# Nanobody variants against a COQ9 C-terminal domain-containing protein

The target is a COQ9 C-terminal domain-containing protein from Rhodospirillales.

Target sequence: MSLNDLRAQILAATLPELAFEGVTDKALVRGALDAGLAPEAAERAFPGGVAEMIRFWSQTSDQTMMEGIEALAPKPQRLSDRIAAAVRLRLEADADHREAVRRTASYLALPWNTTLALQCLWATVDAIWYAVGDSATDFSWYTKRATLAAAYGATLLCWLDDESENSEATWAFLERRIGEASDLTTLRSRLSARFTRPGHWRRPRTQF

Starting nanobody, numbered sequentially along the chain: EVQLVESGGGLVQAGGSLRLSCVASGITIRKNVNAWYRQPPGNERDWVATIYKSLTIYADSVKGRFTVSRDNAKNTLYLQMNSLEPEDTATYYCWDKTSDIWGQGTLVTVSS

The predicted pose of the binder on its target:
Amino acid sequence: MSLNDLRAQILAATLPELAFEGVTDKALVRGALDAGLAPEAAERAFPGGVAEMIRFWSQTSDQTMMEGIEALAPKPQRLSDRIAAAVRLRLEADADHREAVRRTASYLALPWNTTLALQCLWATVDAIWYAVGDSATDFSWYTKRATLAAAYGATLLCWLDDESENSEATWAFLERRIGEASDLTTLRSRLSARFTRPGHWRRPRTQF
Amino acid sequence: EVQLVESGGGLVQAGGSLRLSCVASGITIRKNVNAWYRQPPGNERDWVATIYKSLTIYADSVKGRFTVSRDNAKNTLYLQMNSLEPEDTATYYCWDKTSDIWGQGTLVTVSS
Repeated sequence: MSLNDLRAQILAATLPELAFEGVTDKALVRGALDAGLAPEAAERAFPGGVAEMIRFWSQTSDQTMMEGIEALAPKPQRLSDRIAAAVRLRLEADADHREAVRRTASYLALPWNTTLALQCLWATVDAIWYAVGDSATDFSWYTKRATLAAAYGATLLCWLDDESENSEATWAFLERRIGEASDLTTLRSRLSARFTRPGHWRRPRTQF
Repeated sequence: EVQLVESGGGLVQAGGSLRLSCVASGITIRKNVNAWYRQPPGNERDWVATIYKSLTIYADSVKGRFTVSRDNAKNTLYLQMNSLEPEDTATYYCWDKTSDIWGQGTLVTVSS
């Protein structure tokens, strides 16, 4: 059995335990036992404990989202629609384990887990941009990722509390956040162009 | 044998509504990418809508007027078409990406 097969098997058995045991190394050992494995298998798969399992889980869900985007036919024409589809597919990758997601979000909110939380968030944002085919490497690279990180994080929190049918309130929220990001980018571009355009009423510059 | 069978087409006046059905047999469509396409008379087949799990996407020409849905218990894909226009006149086909199988089509005619 490959290491990845072992990790996947233990992860699958541990996710239900998170709702009961919390996000703990005990839950990880319980998951290994539930999978019919020796307790030593938990440490072999995840020497960094439950935190390492969470990183692996986040990566697995990112991959599921990327495969879902690749599967779409046809892919949405507009970049904003592709981003919305990717965020939705990413959240839906974990839909069978919503309580585990809630427990993990609370765990990652603790100050000593900030590095892991930011690493997972950034990796997910990067996977989304890669999946939607944006190859921009210019100055906007950080702005695009920061903006998406904010929208994704807000959408995740909306999704966790969403009681509407088929999470429709979450998807409407997501559409608004993506629209706001697009509007701000457009306004910035128009303001830049306006401030660099000479006007016939401007006073001549005074040389120093 | 995998089959997709469309039904629900017909003649309708502009502004009217129709609901198309596509019954799948030989496969379970719950996890598949499924789509509706249409072929207007004398034209090439155009994409209309796609559903994958709960994700739905629409061509711009039908967004806000058409709704794709799926009933997993009945293994059936639906297309609810509202505010129909004469430009919506076409033969409508359902498609399953996994099997790459098309239905035989159902004709929708929208009169002025």

All structures and binding effects described here were computed, and none were measured.

## 1. V33I/L55G

Against the starting design, the first template, V33I/L55G gave a large predicted loss. In the template, V33 in CDR1 touched target A71, and L55 in CDR2 nestled among target L72, A85, R88 and L89. The variant could not be placed reliably. Glycine probably left that largely hydrophobic patch uncovered, although the mutations were not tested separately.

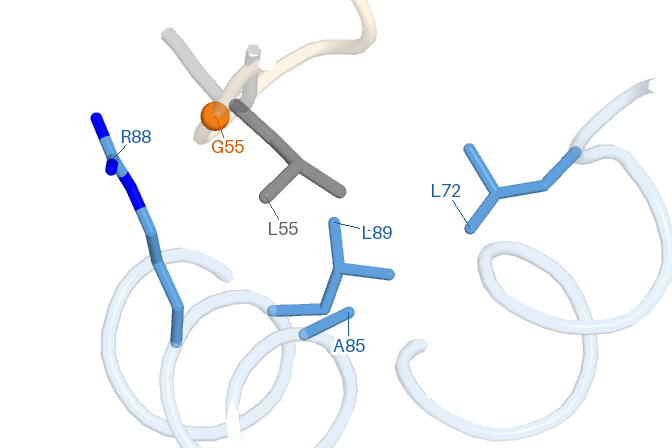
L55G near target L72, A85, R88 and L89, with the variant overlaid on the template pose (old side chain gray, new orange, target blue). Only one of the repeated predictions is pictured each time, with dashes for its possible hydrogen bonds; only those that persist from model to model count as bonds in the text.

## 2. V33I/T50F/Y52L/L55D

Predicted binding was reduced by V33I/T50F/Y52L/L55D. In the template's CDR2, T50 hydrogen-bonded to the target A73 backbone and Y52 lay against target G68, L72 and L89. The variant docked differently: F50 met target P39 and E43, I33 grazed E43, L52 touched K26 and V29, and D55 formed a salt bridge with K26. These contacts apparently could not replace the original ones.

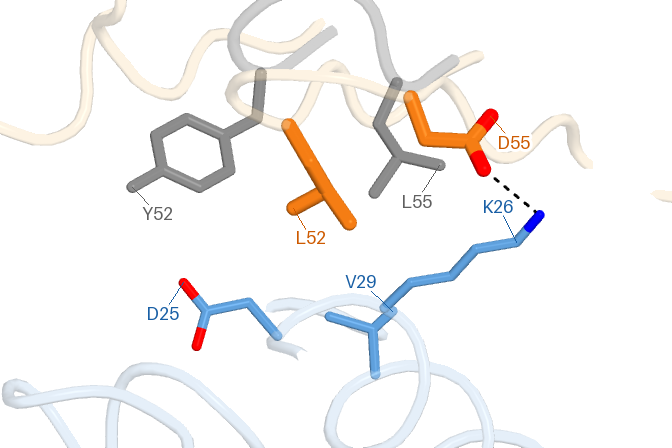
L55D and Y52L near target D25, K26 and V29, with the template overlaid on the variant's pose.

## 3. V33A/S54L/L55F/I57L

V33A/S54L/L55F/I57L came out far behind in the prediction, with no dependable pose. In the template's CDR2, S54 hydrogen-bonded to target E92 and, through its backbone, to R88, while I57 rested on target P76. Leucine at 54 lacks the hydroxyl, and F55 may have been too bulky, but no single cause was isolated.

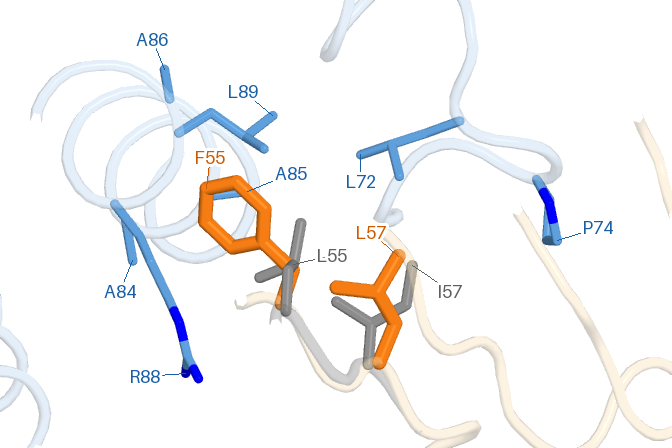
L55F and I57L overlaid on the template pose, near target L72, P74, A85, R88 and L89.

## 4. S54V

S54V alone was predicted to diminish binding sharply, and the binder's position became uncertain. Valine cannot reproduce serine's side-chain hydrogen bond to target E92, which this template may have depended on.

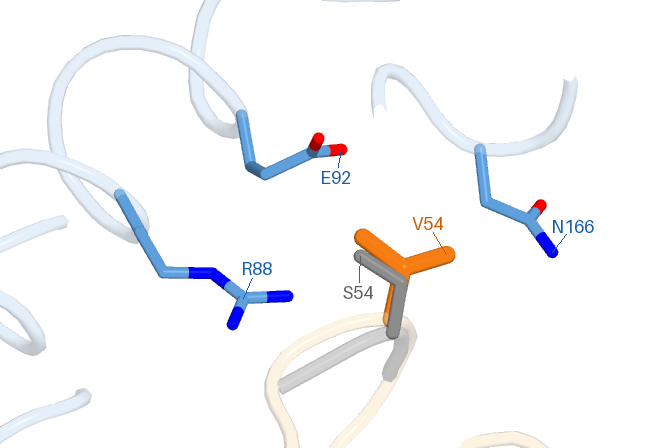
S54V beside target R88, E92 and N166.

## 5. W95V

W95V, in CDR3, produced a large predicted loss. The tryptophan had leaned on target A73, and the variant had no trustworthy pose. In this template, the broad ring may have supplied support that valine could not.

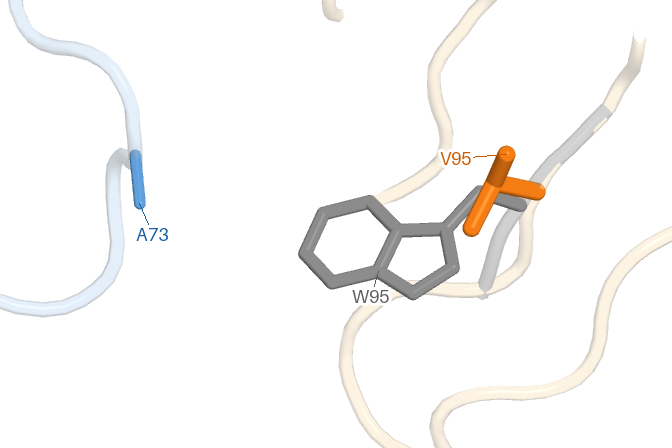
W95V beside target A73.

## 6. V33Q/Y52D/S54T/L55F

With V33Q/Y52D/S54T/L55F, predicted binding was greatly reduced, and no clear pose emerged. Threonine kept a hydroxyl at 54, but aspartate replaced the ring facing target G68, L72 and L89. Charge on that nonpolar surface was a plausible cost, though the other mutations may have contributed.

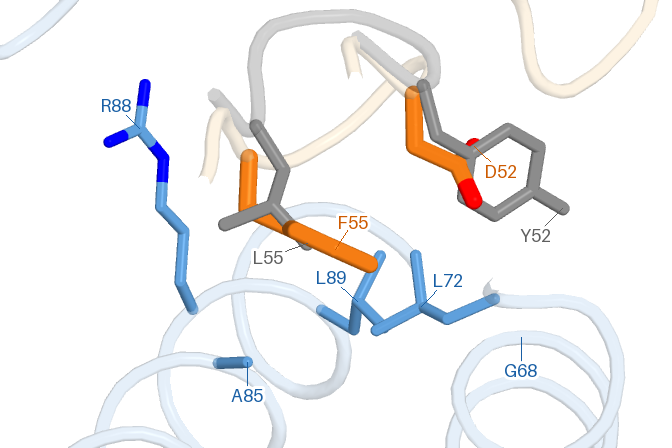
L55F and Y52D overlaid on the template pose, near target G68, L72, A85, R88 and L89.

## 7. I57L

I57L gave a predicted gain and became the template. Isoleucine had touched only target P76, whereas leucine also reached target L72. Branching one carbon farther from the backbone probably let it fit better between these nonpolar loop residues.

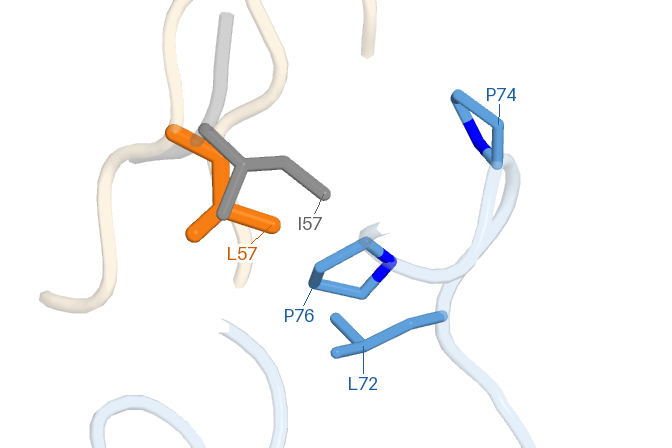
I57L beside target L72, P74 and P76.

## 8. Y52R/L57A

Y52R/L57A fell far behind the I57L template in the prediction and could not be docked convincingly. Both original side chains had covered target L72. Introducing a charge at 52 while shortening 57 likely eroded that hydrophobic cover.

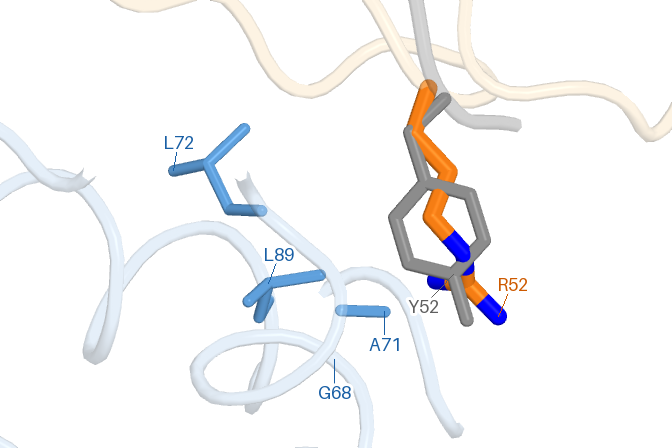
Y52R beside target G68, A71, L72 and L89.

## 9. K31S

Predicted binding was essentially unchanged by K31S, and the template was kept. Neither residue at this CDR1 position made steady contact with the target, consistent with the lysine's charge mattering little.

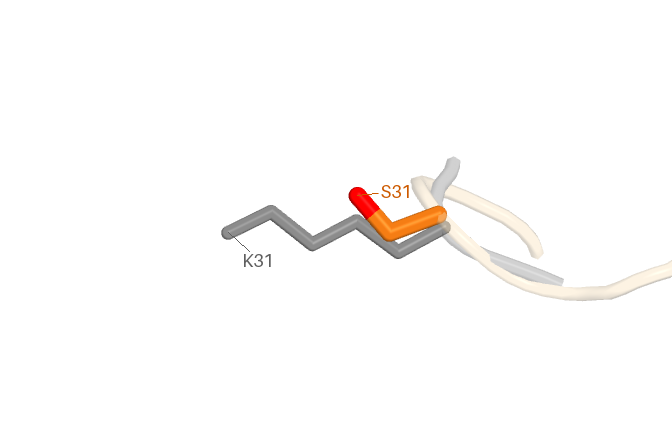
K31S, with no target residue close enough to be drawn.

## 10. Y52F/S54V/L55I/L57I

Y52F/S54V/L55I/L57I brought a large predicted loss. F52 kept the tyrosine's contacts and added target A71. V54 retained the backbone hydrogen bond to target R88 but only touched E92. Both isoleucines lost contact with target L72. Reversing I57L probably contributed, suggesting that shape mattered as well as hydrophobicity.

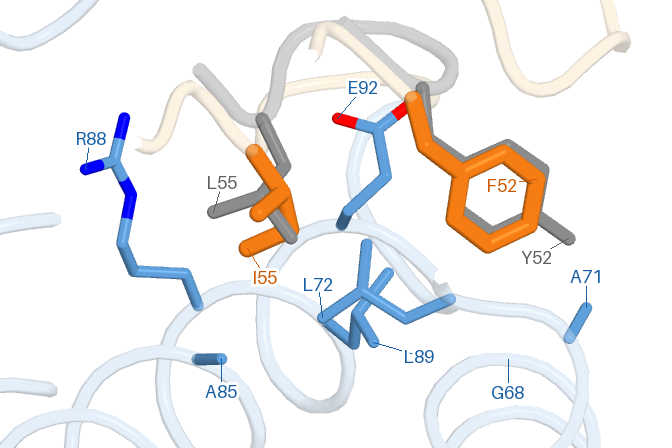
L55I and Y52F near target G68, A71, L72, A85, R88, L89 and E92.

## 11. S99N

S99N, in CDR3, was predicted to diminish binding greatly. Neither residue steadily touched the target, and binder K97 even gained side-chain contact with target A71. The contacts do not explain this result.

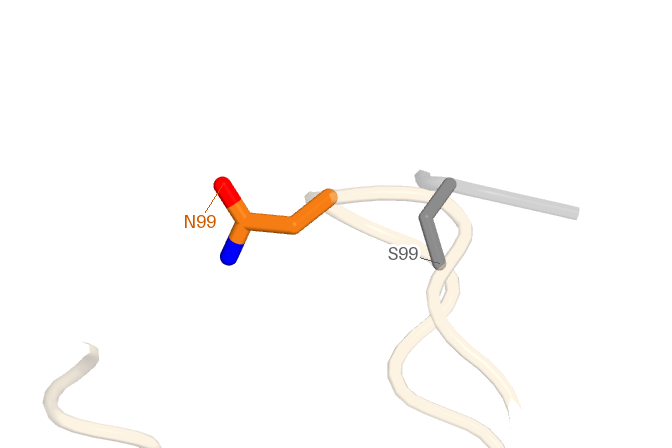
S99N, with no target residue close enough to be drawn.

## 12. T50G/Y52G/S54F/L57R

Predicted binding dropped steeply with T50G/Y52G/S54F/L57R, which had no reliable pose. T50 had only brushed target A73 and P74 in this template. The likelier costs were removing the Y52 ring, losing the S54 hydroxyl and placing a charge against target L72 and P76.

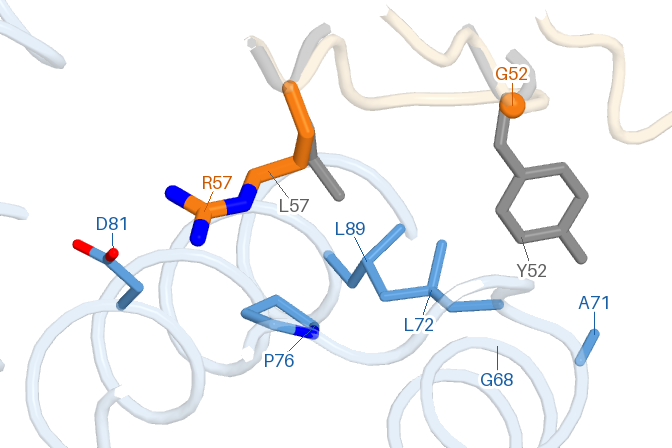
L57R and Y52G overlaid on the template pose, near target G68, L72, P76, D81 and L89.

## 13. L55R/T56D/L57Y/K97R

L55R/T56D/L57Y/K97R came out far behind in the prediction, its placement unresolved. Binder T56 had skimmed target R88, while K97 in CDR3 had hydrogen-bonded to the target A71 backbone and touched A73. Among several possible causes, R55 would bring positive charge to a hydrophobic patch bordered by target R88.

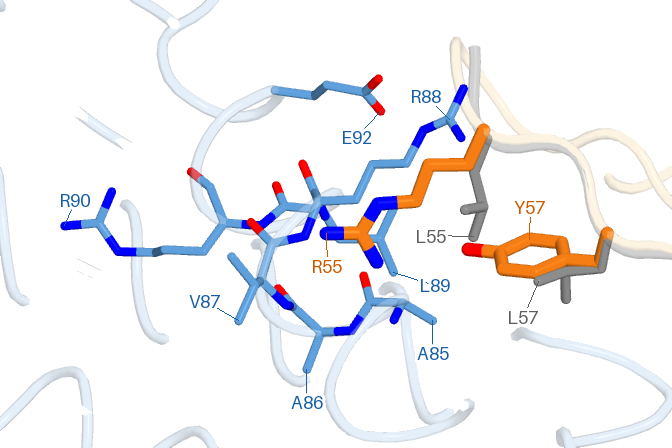
L55R and L57Y overlaid on the template pose, near target A85, R88, L89 and E92.

## 14. K53R/S54V

K53R/S54V gave a predicted loss. Neither lysine nor arginine at CDR2 position 53 steadily contacted the target, and V54 only grazed target R88 and E92. Both hydrogen bonds from position 54 had thus gone, apparently without compensation.

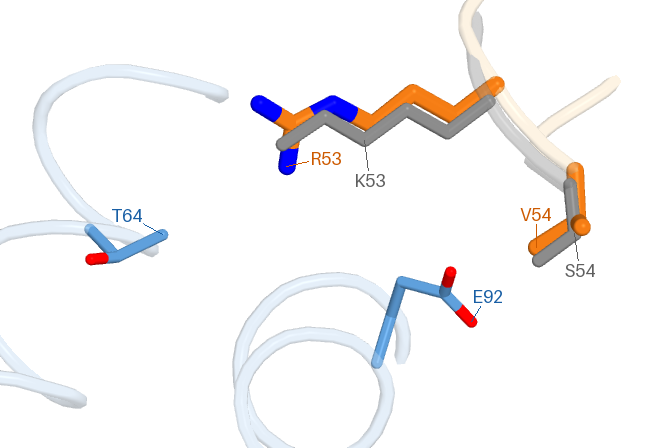
S54V and K53R near target T64 and E92.

## 15. L55N

L55N greatly reduced predicted binding and left the pose uncertain. Asparagine is close to leucine in size but polar, suggesting that the patch formed by target L72, A85, R88 and L89 needed a hydrophobic partner.

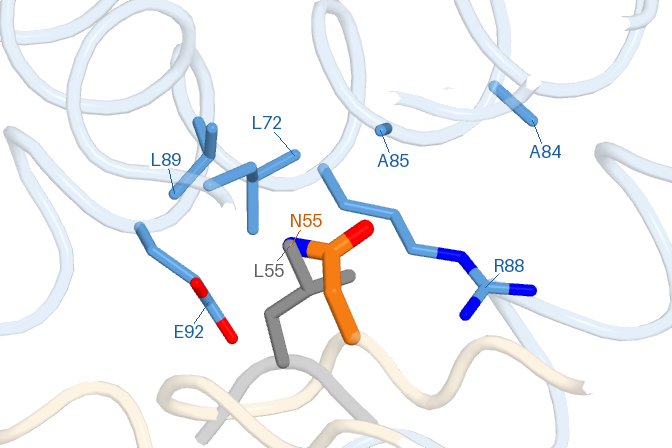
L55N beside target L72, A84, A85, R88, L89 and E92.

## 16. L57Q

A large predicted loss followed L57Q. Glutamine still touched target P76 but no longer reached L72. As with isoleucine, missing L72 appeared costly, and the polar amide probably suited this surface poorly.

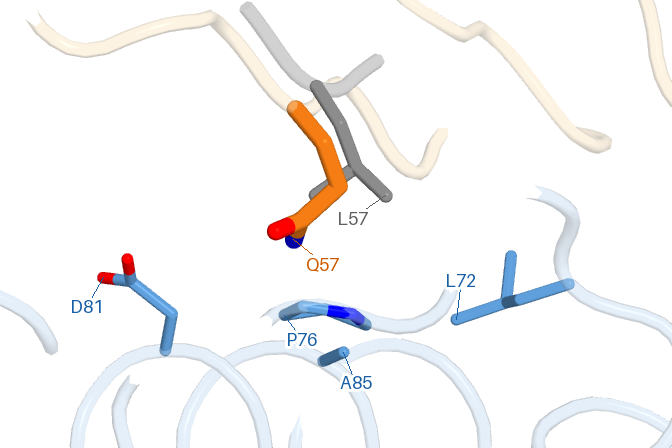
L57Q beside target L72, P76, D81 and A85.

## 17. V33Q/K53R

V33Q/K53R improved predicted binding and became the template. Where valine had simply touched target A71, Q33 hydrogen-bonded to the backbone of A71 and A73 and lay against L72. R53 gained a hydrogen bond to the target T64 backbone, while binder W95 largely withdrew from A73. The longer polar side chain at 33 seemed well suited to exposed backbone. However, each mutation had appeared in an earlier predicted loss, and neither was tested alone.

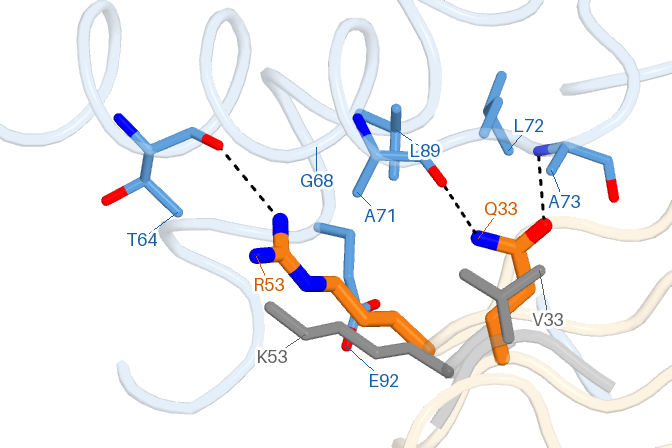
V33Q and K53R near target T64, A71, L72, A73 and E92.

## 18. N34L/Y52W/S54V/W95E

N34L/Y52W/S54V/W95E came out ahead in the prediction and was retained. W52 kept contact with target G68, A71 and L72 but lost L89. V54 gave up serine's hydrogen bond to target E92, touched both E92 and R88, and made a backbone hydrogen bond to R88. Binder R53 now formed a salt bridge with E92, which may explain why valine was tolerated here.

Position 34 in CDR1 made no steady target contact before or after. Neither did E95, but W95 had been only faintly touching target A73, so there was perhaps little left to lose. No single mutation could be credited.

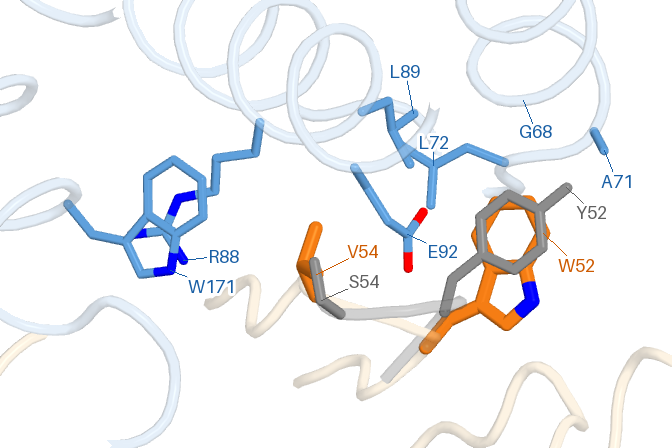
Y52W and S54V near target G68, A71, L72, R88, L89, E92 and W171.

## What the predictions favor

The best design was variant 18, carrying V33Q/N34L/Y52W/K53R/S54V/I57L/W95E. It had a confidently modelled interface and a large predicted gain over the start.

Final sequence: EVQLVESGGGLVQAGGSLRLSCVASGITIRKNQLAWYRQPPGNERDWVATIWRVLTLYADSVKGRFTVSRDNAKNTLYLQMNSLEPEDTATYYCEDKTSDIWGQGTLVTVSS

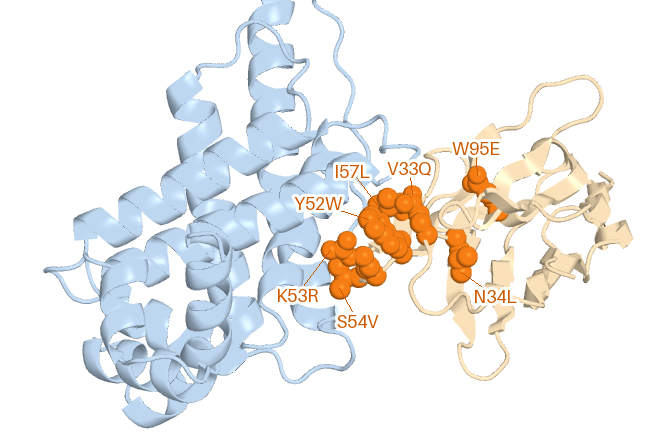
The final complex, with the target pale blue, the binder pale orange and side chains that differ from the start as orange spheres.

The predictions favored hydrophobic cover around target L72, supplied by CDR2: a large aromatic at binder position 52, leucine at 55 against target A85, R88 and L89, and leucine at 57 spanning target L72 and P76. Every replacement of L55 accompanied a predicted loss, as did small or charged residues at 52 and polar ones at 57.

Around this core, the predictions favored Q33 bonding to the target A71 and A73 backbone, and a polar partner for target E92, either S54 or R53. Removing the serine hydroxyl accompanied a predicted loss except when the R53 salt bridge formed. Replacing W95 was likewise tolerated only in a design where its contact had already faded.

The framework also contributed contacts, though these were never varied: binder W47 lay against target P74, and binder D60 and K63 formed salt bridges with target R78 and D81, respectively, each also sitting near a like charge. Finally, S99N showed that a position without steady target contact was not necessarily safe to change.